The site on this hemerythrin family protein posed a mixed chemical problem: its helices presented alanine, valine, proline and leucine beside polar amides and several charged groups. A binder had to cover the nonpolar surface while leaving the polar groups with partners or access to water.

Target sequence: MTLARWSDSLALGVDVIDADHRRLFDAINRLHFLDNADENVPTLANALGDVLDYTRSHFQREEMLMRLAGYPGYAAHCALHRKATEQAAQWEARCLADPTSARVRIFAEALSDWLLAHVQKEDMKLKPYVQRLQEVQSSSPEAA

Starting minibinder, 64 residues: QEETYLETLLKTARSLKKSGNKKAALNYFKAVMRAGNDDEKAAFKQVLEDDDDDFSDFSEDDFQ

The two are predicted to dock like this:
């Protein structure tokens, strides 16, 4: 299965969020192509840590954006983030406890598939609310 | 007597730190903090307090 890569069709039009998504796809790709994971544990640990750190900070920024934009799907979207965070943390721990290239590759592929689908299906729903947020902030600078 | 995989991760983290791989060791501790239940997280924090000062270089941002 081919890993997903960033494309401009995935852009929400919010620079910090779009940069987050690019960084996540890049970090997952680095993890997937990491050869001999069991022979280079420090490199594996750093690659996994990068993925988990970026995922958490990205979710925090996106959830703030959803709240500021008044996105009605906020609670359901946050629940998806919580579930993904928990699953990714368990996979990270398993990869570090028993590092094989096959286990690491399976994790990277699952996370890549999840990220692509999540951006395409869930994050794109934010676009109209971000546009309204920009319009409201132009008219009411003391809001938020 | 059974060792959880999280306890195994902590043991590896200490070994990595002793060998000079501090960034990798930090990521192992982060993995325990992300994956552990409340009891495991508390035990992990106690290890940071009981260990030598090598882990005193970590900031709170390093853990969340």
């Amino acid at each position: 299965m081919t890993l997903a890569r960033w494309s401009d069709s995935l852009a929400l039009g919010v620079d910090v969020i779009d940069a987050d998504h690019r960084r996540l796809f890049d970090a997952i790709n680095r993890l997937h192509f990491l050869d001999n994971a069991d022979e280079n544990v420090p490199t594996l640990a750093n690659a996994l840590g990068d993925v988990l750190d970026y995922t958490r900070s990205h979710f925090q920024r996106e959830e703030m954006l959803m709240r500021l934009a008044g996105y009605p799907g906020y609670a359901a979207h946050c629940a998806l983030h919580r579930k993904a965070t928990e699953q990714a943390a368990q996979w990270e721990a398993r990869c570090l406890a028993d590092p094989t290239s096959a286990r690491v590759r399976i994790f990277a592929e699952a996370l890549s598939d999840w990220l692509l689908a999540h951006v395409q299906k869930e994050d794109m729903k934010l676009k109209p609310y971000v546009q309204r947020l920009q319009e409201v902030q132009s008219s009411s600078p003391e809001a938020a | 007597q059974e060792e959880t995989y999280l306890e195994t991760l902590l043991k590896t983290a200490r070994s990595l730190k002793k060998s000079g791989n501090k960034k990798a060791a930090l990521n192992y501790f982060k993995a325990v903090m992300r994956a552990g239940n409340d009891d495991e997280k508390a035990a992990f924090k106690q290890v940071l307090e009981d260990d030598d000062d090598d882990f005193s270089d970590f900031s709170e941002d390093d853990f969340q």

All structures and binding outcomes described here were predicted by computation, not measured. Initially, the binder's first helix lay against target Ala93, Leu96 and Ala97, while its second supplied most of the other contacts. Each step mutated the running best.

## Step 1: position 28

Mutating tyrosine 28 to glutamate ranked far worse than the start. Binder Tyr28 had covered target Val41, Ala45 and Leu96 and hydrogen-bonded to the Leu96 backbone. The variant could not be placed reliably, plausibly because a carboxylate is costly to bury against nonpolar groups.

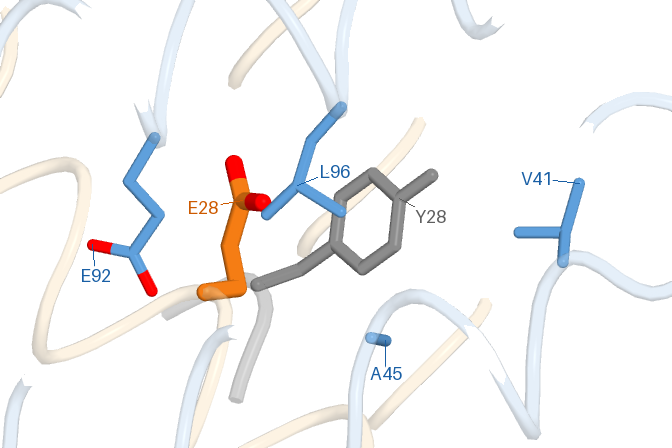
Tyrosine 28 (gray) to glutamate (orange), overlaid on the earlier pose, with target Val41, Ala45 and Leu96 in blue. Here and below, any dashes link polar atoms that lie close in one sampled model; the text follows the consensus of the predictions, so the two can differ.

## Step 2: positions 23, 28 and 34

Lysine 23 to alanine, tyrosine 28 to valine and arginine 34 to tyrosine together ranked far worse. Binder Lys23 had touched target Asn46, and binder Arg34 had formed salt bridges with target Asp53 and Glu92, which neutral tyrosine cannot make. No dependable pose emerged, and no single mutation could be blamed.

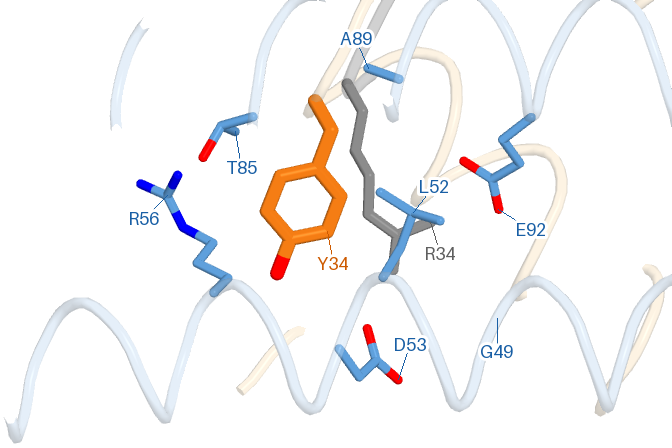
Arginine 34 to tyrosine, overlaid on the earlier pose, near target Leu52, Asp53 and Glu92.

## Step 3: positions 24, 27 and 31

Combining alanine 24 to valine, asparagine 27 to threonine and alanine 31 to histidine also ranked far worse. The alanines had rested on target Pro42 and Glu92, and the asparagine had hydrogen-bonded to target Asn46 and the Ala45 backbone. Crowding or lost hydrogen bonds may explain why the binder's placement became uncertain.

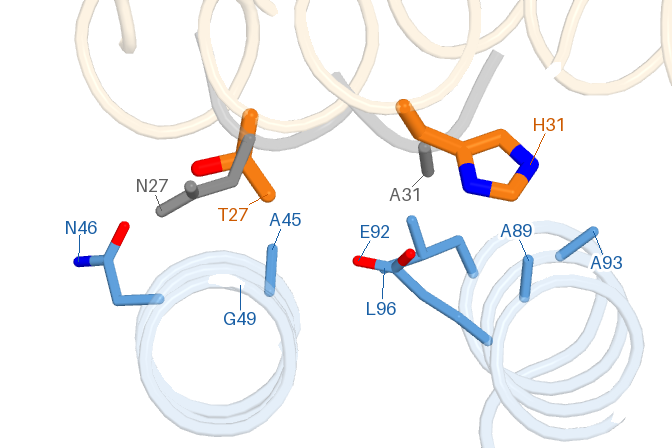
Asparagine 27 to threonine and alanine 31 to histidine, with target Ala45, Asn46 and Glu92.

## Step 4: positions 21 and 23

With asparagine 21 to histidine and lysine 23 to arginine, the design ranked better and became the running best. His21, in a binder loop, preserved the contact with target Pro42. Binder Arg23 stayed against target Asn46 and added a salt bridge to target Asp50. That pairing probably helped, although neither mutation was tested alone.

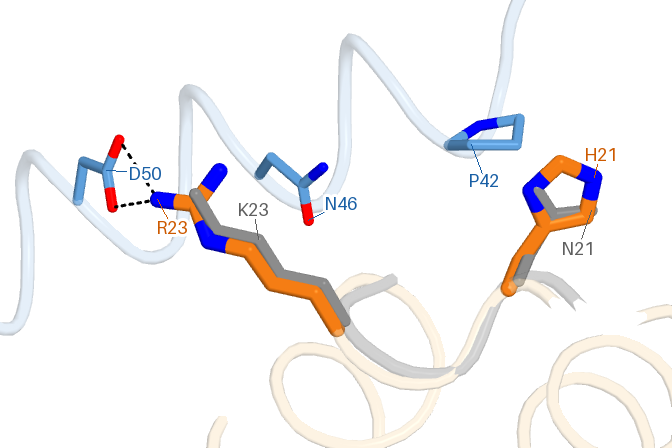
Asparagine 21 to histidine and lysine 23 to arginine, with target Pro42, Asn46 and Asp50.

## Step 5: position 27

Asparagine 27 to serine ranked far worse. In the running best, binder Asn27 lay against target Ala45 and Gly49 and hydrogen-bonded to target Asn46. Serine gave no trustworthy pose, suggesting that its short hydroxyl side chain could not replace the amide's reach and fit.

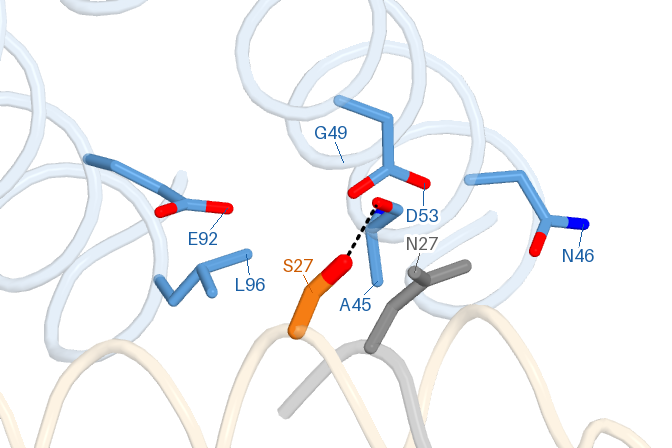
Asparagine 27 to serine, beside target Ala45, Asn46 and Gly49.

## Step 6: position 24

Changing alanine 24 to tryptophan ranked far worse. Binder Ala24 had sat against target Pro42, close enough for its backbone to hydrogen-bond to target Asn46. The variant had no convincing placement, probably because an indole ring could not fit that close approach.

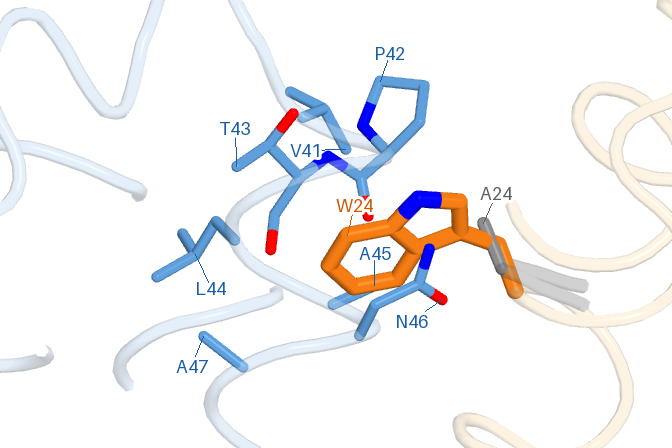
Alanine 24 to tryptophan, overlaid on the earlier pose, near target Pro42 and Asn46.

## Step 7: position 28

On its own, tyrosine 28 to valine ranked better and was carried forward. Binder Val28 touched only target Leu96, giving up target Val41, Ala45 and the backbone hydrogen bond. Binder Gln64 also lost a backbone hydrogen bond to target Arg56. These losses did not explain the gain, though a compact nonpolar group may have seated more easily. In hindsight, valine was probably not the main problem in step 2.

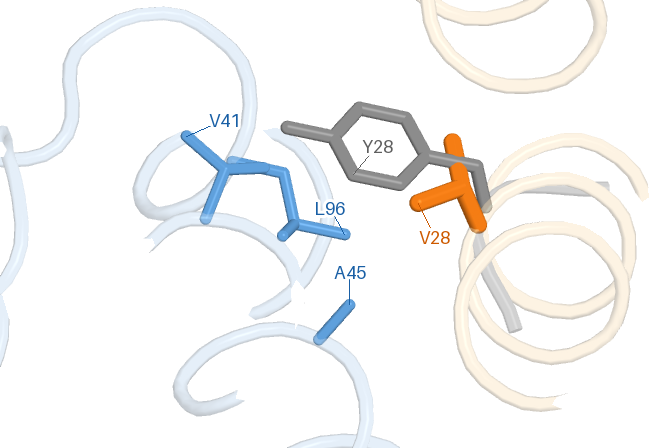
Tyrosine 28 to valine, with target Val41, Ala45 and Leu96.

## Step 8: positions 4, 6 and 30

Threonine 4 to glutamate, leucine 6 to tyrosine and lysine 30 to arginine ranked worse as a set. Binder Glu4 and Tyr6 made no lasting contact, while Arg30 retained the salt bridge to target Asp53. Binder Ala35 gained contact with target Ala89, and binder Tyr5 lost target Ala93, suggesting a small shift of uncertain cause.

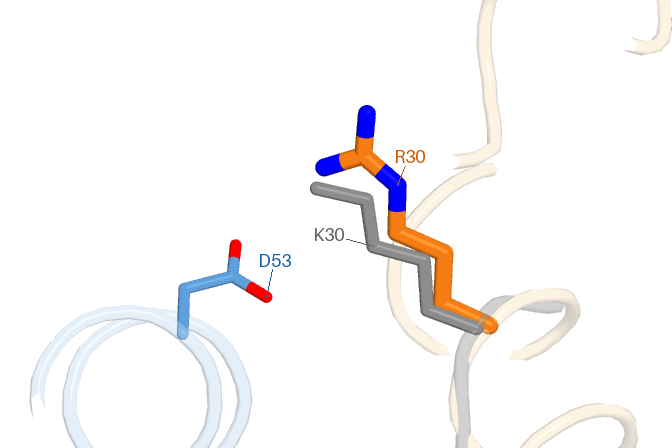
Lysine 30 to arginine, beside target Asp53.

## Step 9: positions 5, 13 and 60

A variant carrying tyrosine 5 to isoleucine, alanine 13 to glycine and glutamate 60 to leucine ranked better, and all three were kept. Binder Ile5 still covered target Ala93 and Ala97 but lacked tyrosine's hydrogen bond to target Gln90. The other two positions had no stable target contact before or after. An aliphatic group may suit those alanines, but its contribution was not isolated.

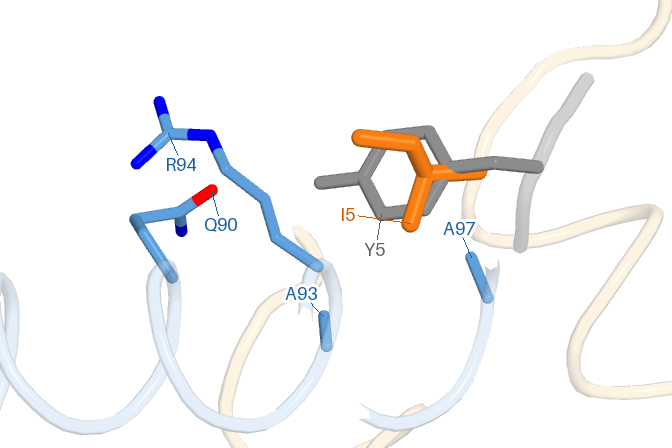
Tyrosine 5 to isoleucine, with target Gln90, Ala93 and Ala97.

## Step 10: positions 23 and 34

Pairing arginine 23 to phenylalanine with arginine 34 to methionine ranked far worse. Binder Phe23 still met target Asn46, but binder Met34 left target Leu52 and only grazed target Arg56, Thr85 and Ala89. The salt bridges to target Asp50, Asp53 and Glu92 all disappeared, a likely source of the decline.

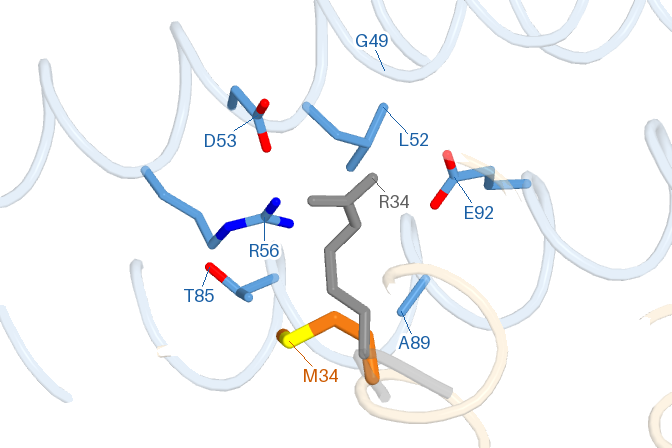
Arginine 34 to methionine, among target Leu52, Asp53, Arg56 and Glu92.

## Step 11: position 2

Glutamate 2 to serine ranked about the same, leaving the running best unchanged. Neither side chain, near the binder's amino terminus, engaged the target consistently.

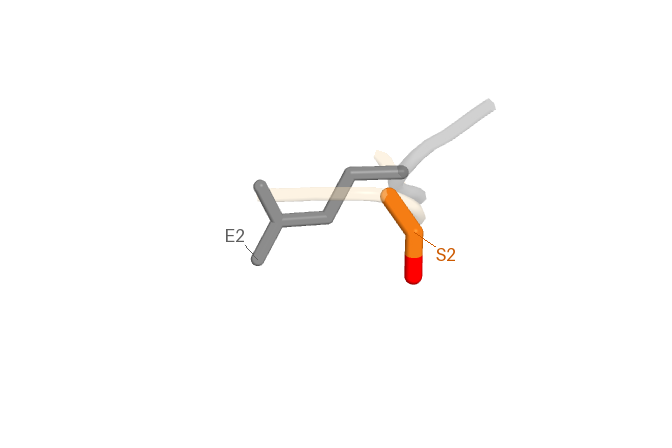
Glutamate 2 to serine, with no target residue near enough to draw.

## Step 12: positions 23 and 34

Arginine 23 to lysine plus arginine 34 to lysine ranked far worse. The salt bridges to target Asp50, Asp53 and Glu92 survived, but binder Lys34 no longer touched target Leu52. Charge alone seemed insufficient. Arginine's broad guanidinium group may fit better at one or both positions, though the contacts changed little for so large a drop.

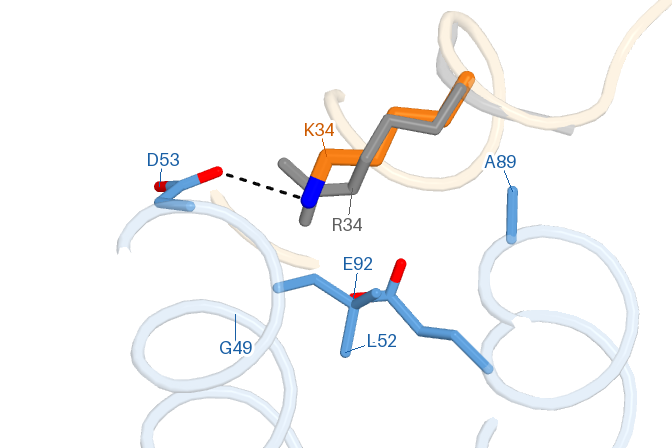
Arginine 34 to lysine, with target Leu52, Asp53 and Glu92.

## Step 13: positions 16 and 34

The design with leucine 16 to methionine and arginine 34 to methionine ranked far worse. Met16, on the binder's first helix, reached target Val41 as well as Pro42, and binder Arg23 gained a hydrogen bond to target Asn46. Binder Met34 lay against target Leu52 and Ala89. The added contacts apparently could not offset the lost salt bridges to target Asp53 and Glu92.

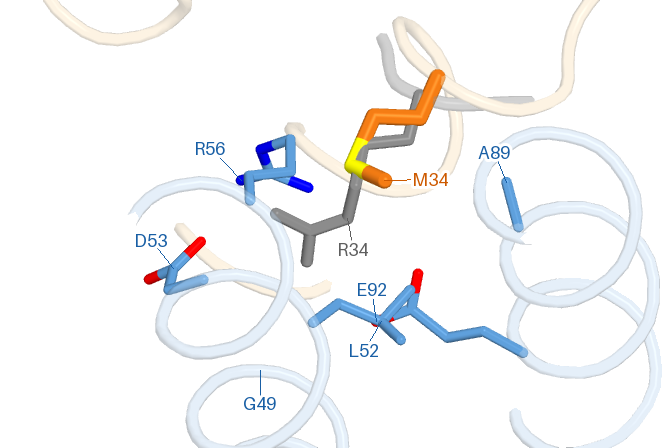
Arginine 34 to methionine, near target Leu52, Asp53, Ala89 and Glu92.

## Step 14: position 28

Valine 28 to tryptophan ranked far worse. Binder Val28 had rested on target Leu96, whereas tryptophan left the complex without a reliable arrangement. Its ring system was probably too large, despite being mostly nonpolar.

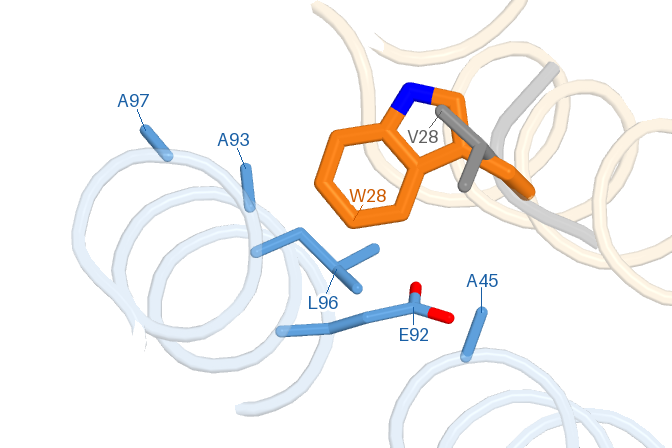
Valine 28 to tryptophan, overlaid on the earlier pose, near target Ala45 and Leu96.

## Step 15: positions 30, 49 and 64

Together, lysine 30 to arginine, glutamate 49 to lysine and glutamine 64 to asparagine ranked worse. Binder Arg30 kept the bridge to target Asp53, Lys49 on the binder's third helix made no lasting contact, and binder Asn64 gained a backbone hydrogen bond to target Arg56. These contacts did not account for the decline.

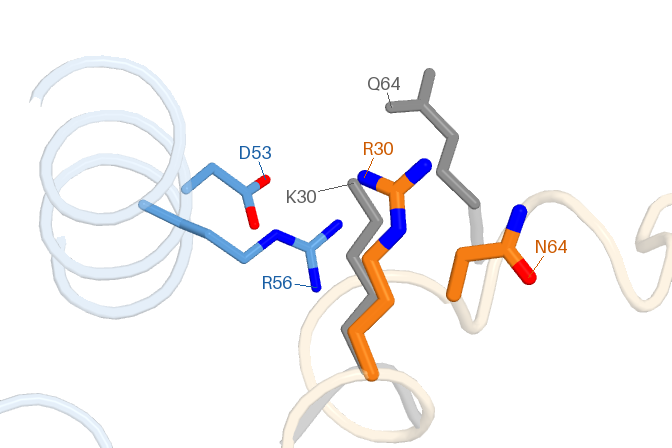
Lysine 30 to arginine and glutamine 64 to asparagine, with target Asp53 and Arg56.

## Step 16: positions 8, 16 and 27

Threonine 8 to glutamine, leucine 16 to isoleucine and asparagine 27 to aspartate ranked far worse. Binder Thr8 and Leu16 had touched target Ala97 and Pro42, respectively, but the variant's pose was uncertain. Aspartate lacks asparagine's side-chain hydrogen-bond donor and may have been repelled by target Asp50 and Asp53, though the other mutations could have contributed.

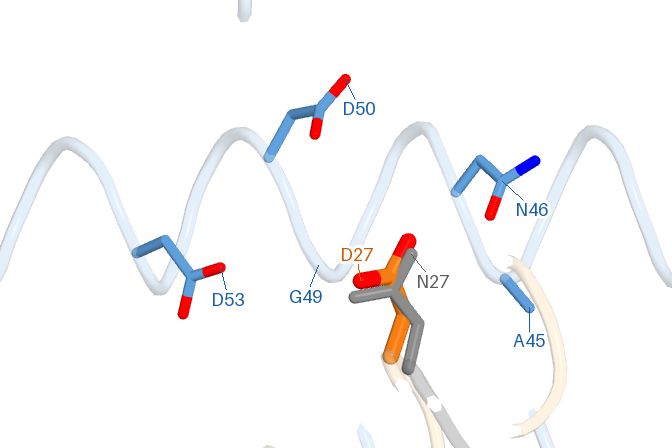
Asparagine 27 to aspartate, overlaid on the earlier pose, near target Asn46, Asp50 and Asp53.

## What the predictions favored

The overall best came from step 9 and ranked far better than the start. It carried Ile5, Gly13, His21, Arg23, Val28 and Leu60, and its interface was predicted with confidence.

Final sequence: QEETILETLLKTGRSLKKSGHKRAALNVFKAVMRAGNDDEKAAFKQVLEDDDDDFSDFSLDDFQ

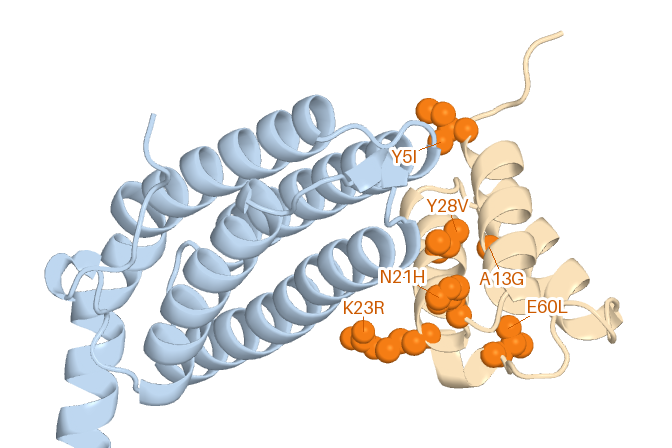
The final complex, with the target pale blue, the binder pale orange and the side chains changed from the start as orange spheres.

The predictions favored aliphatic side chains, binder Ile5, Leu9 and Val28, over target Ala93, Leu96 and Ala97, with binder Leu16, His21 and a small Ala24 around target Pro42. At binder position 27, they preferred asparagine's neutral amide facing target Asn46. The target's acids were best met by cations: binder Arg23 for Asp50, Lys30 for Asp53, and Arg34 for both Asp53 and Glu92.

They disfavored glutamate or tryptophan at binder position 28, tryptophan at 24 and serine at 27. Every variant that replaced binder Arg34 or introduced Arg30 also ranked worse, although always alongside other mutations.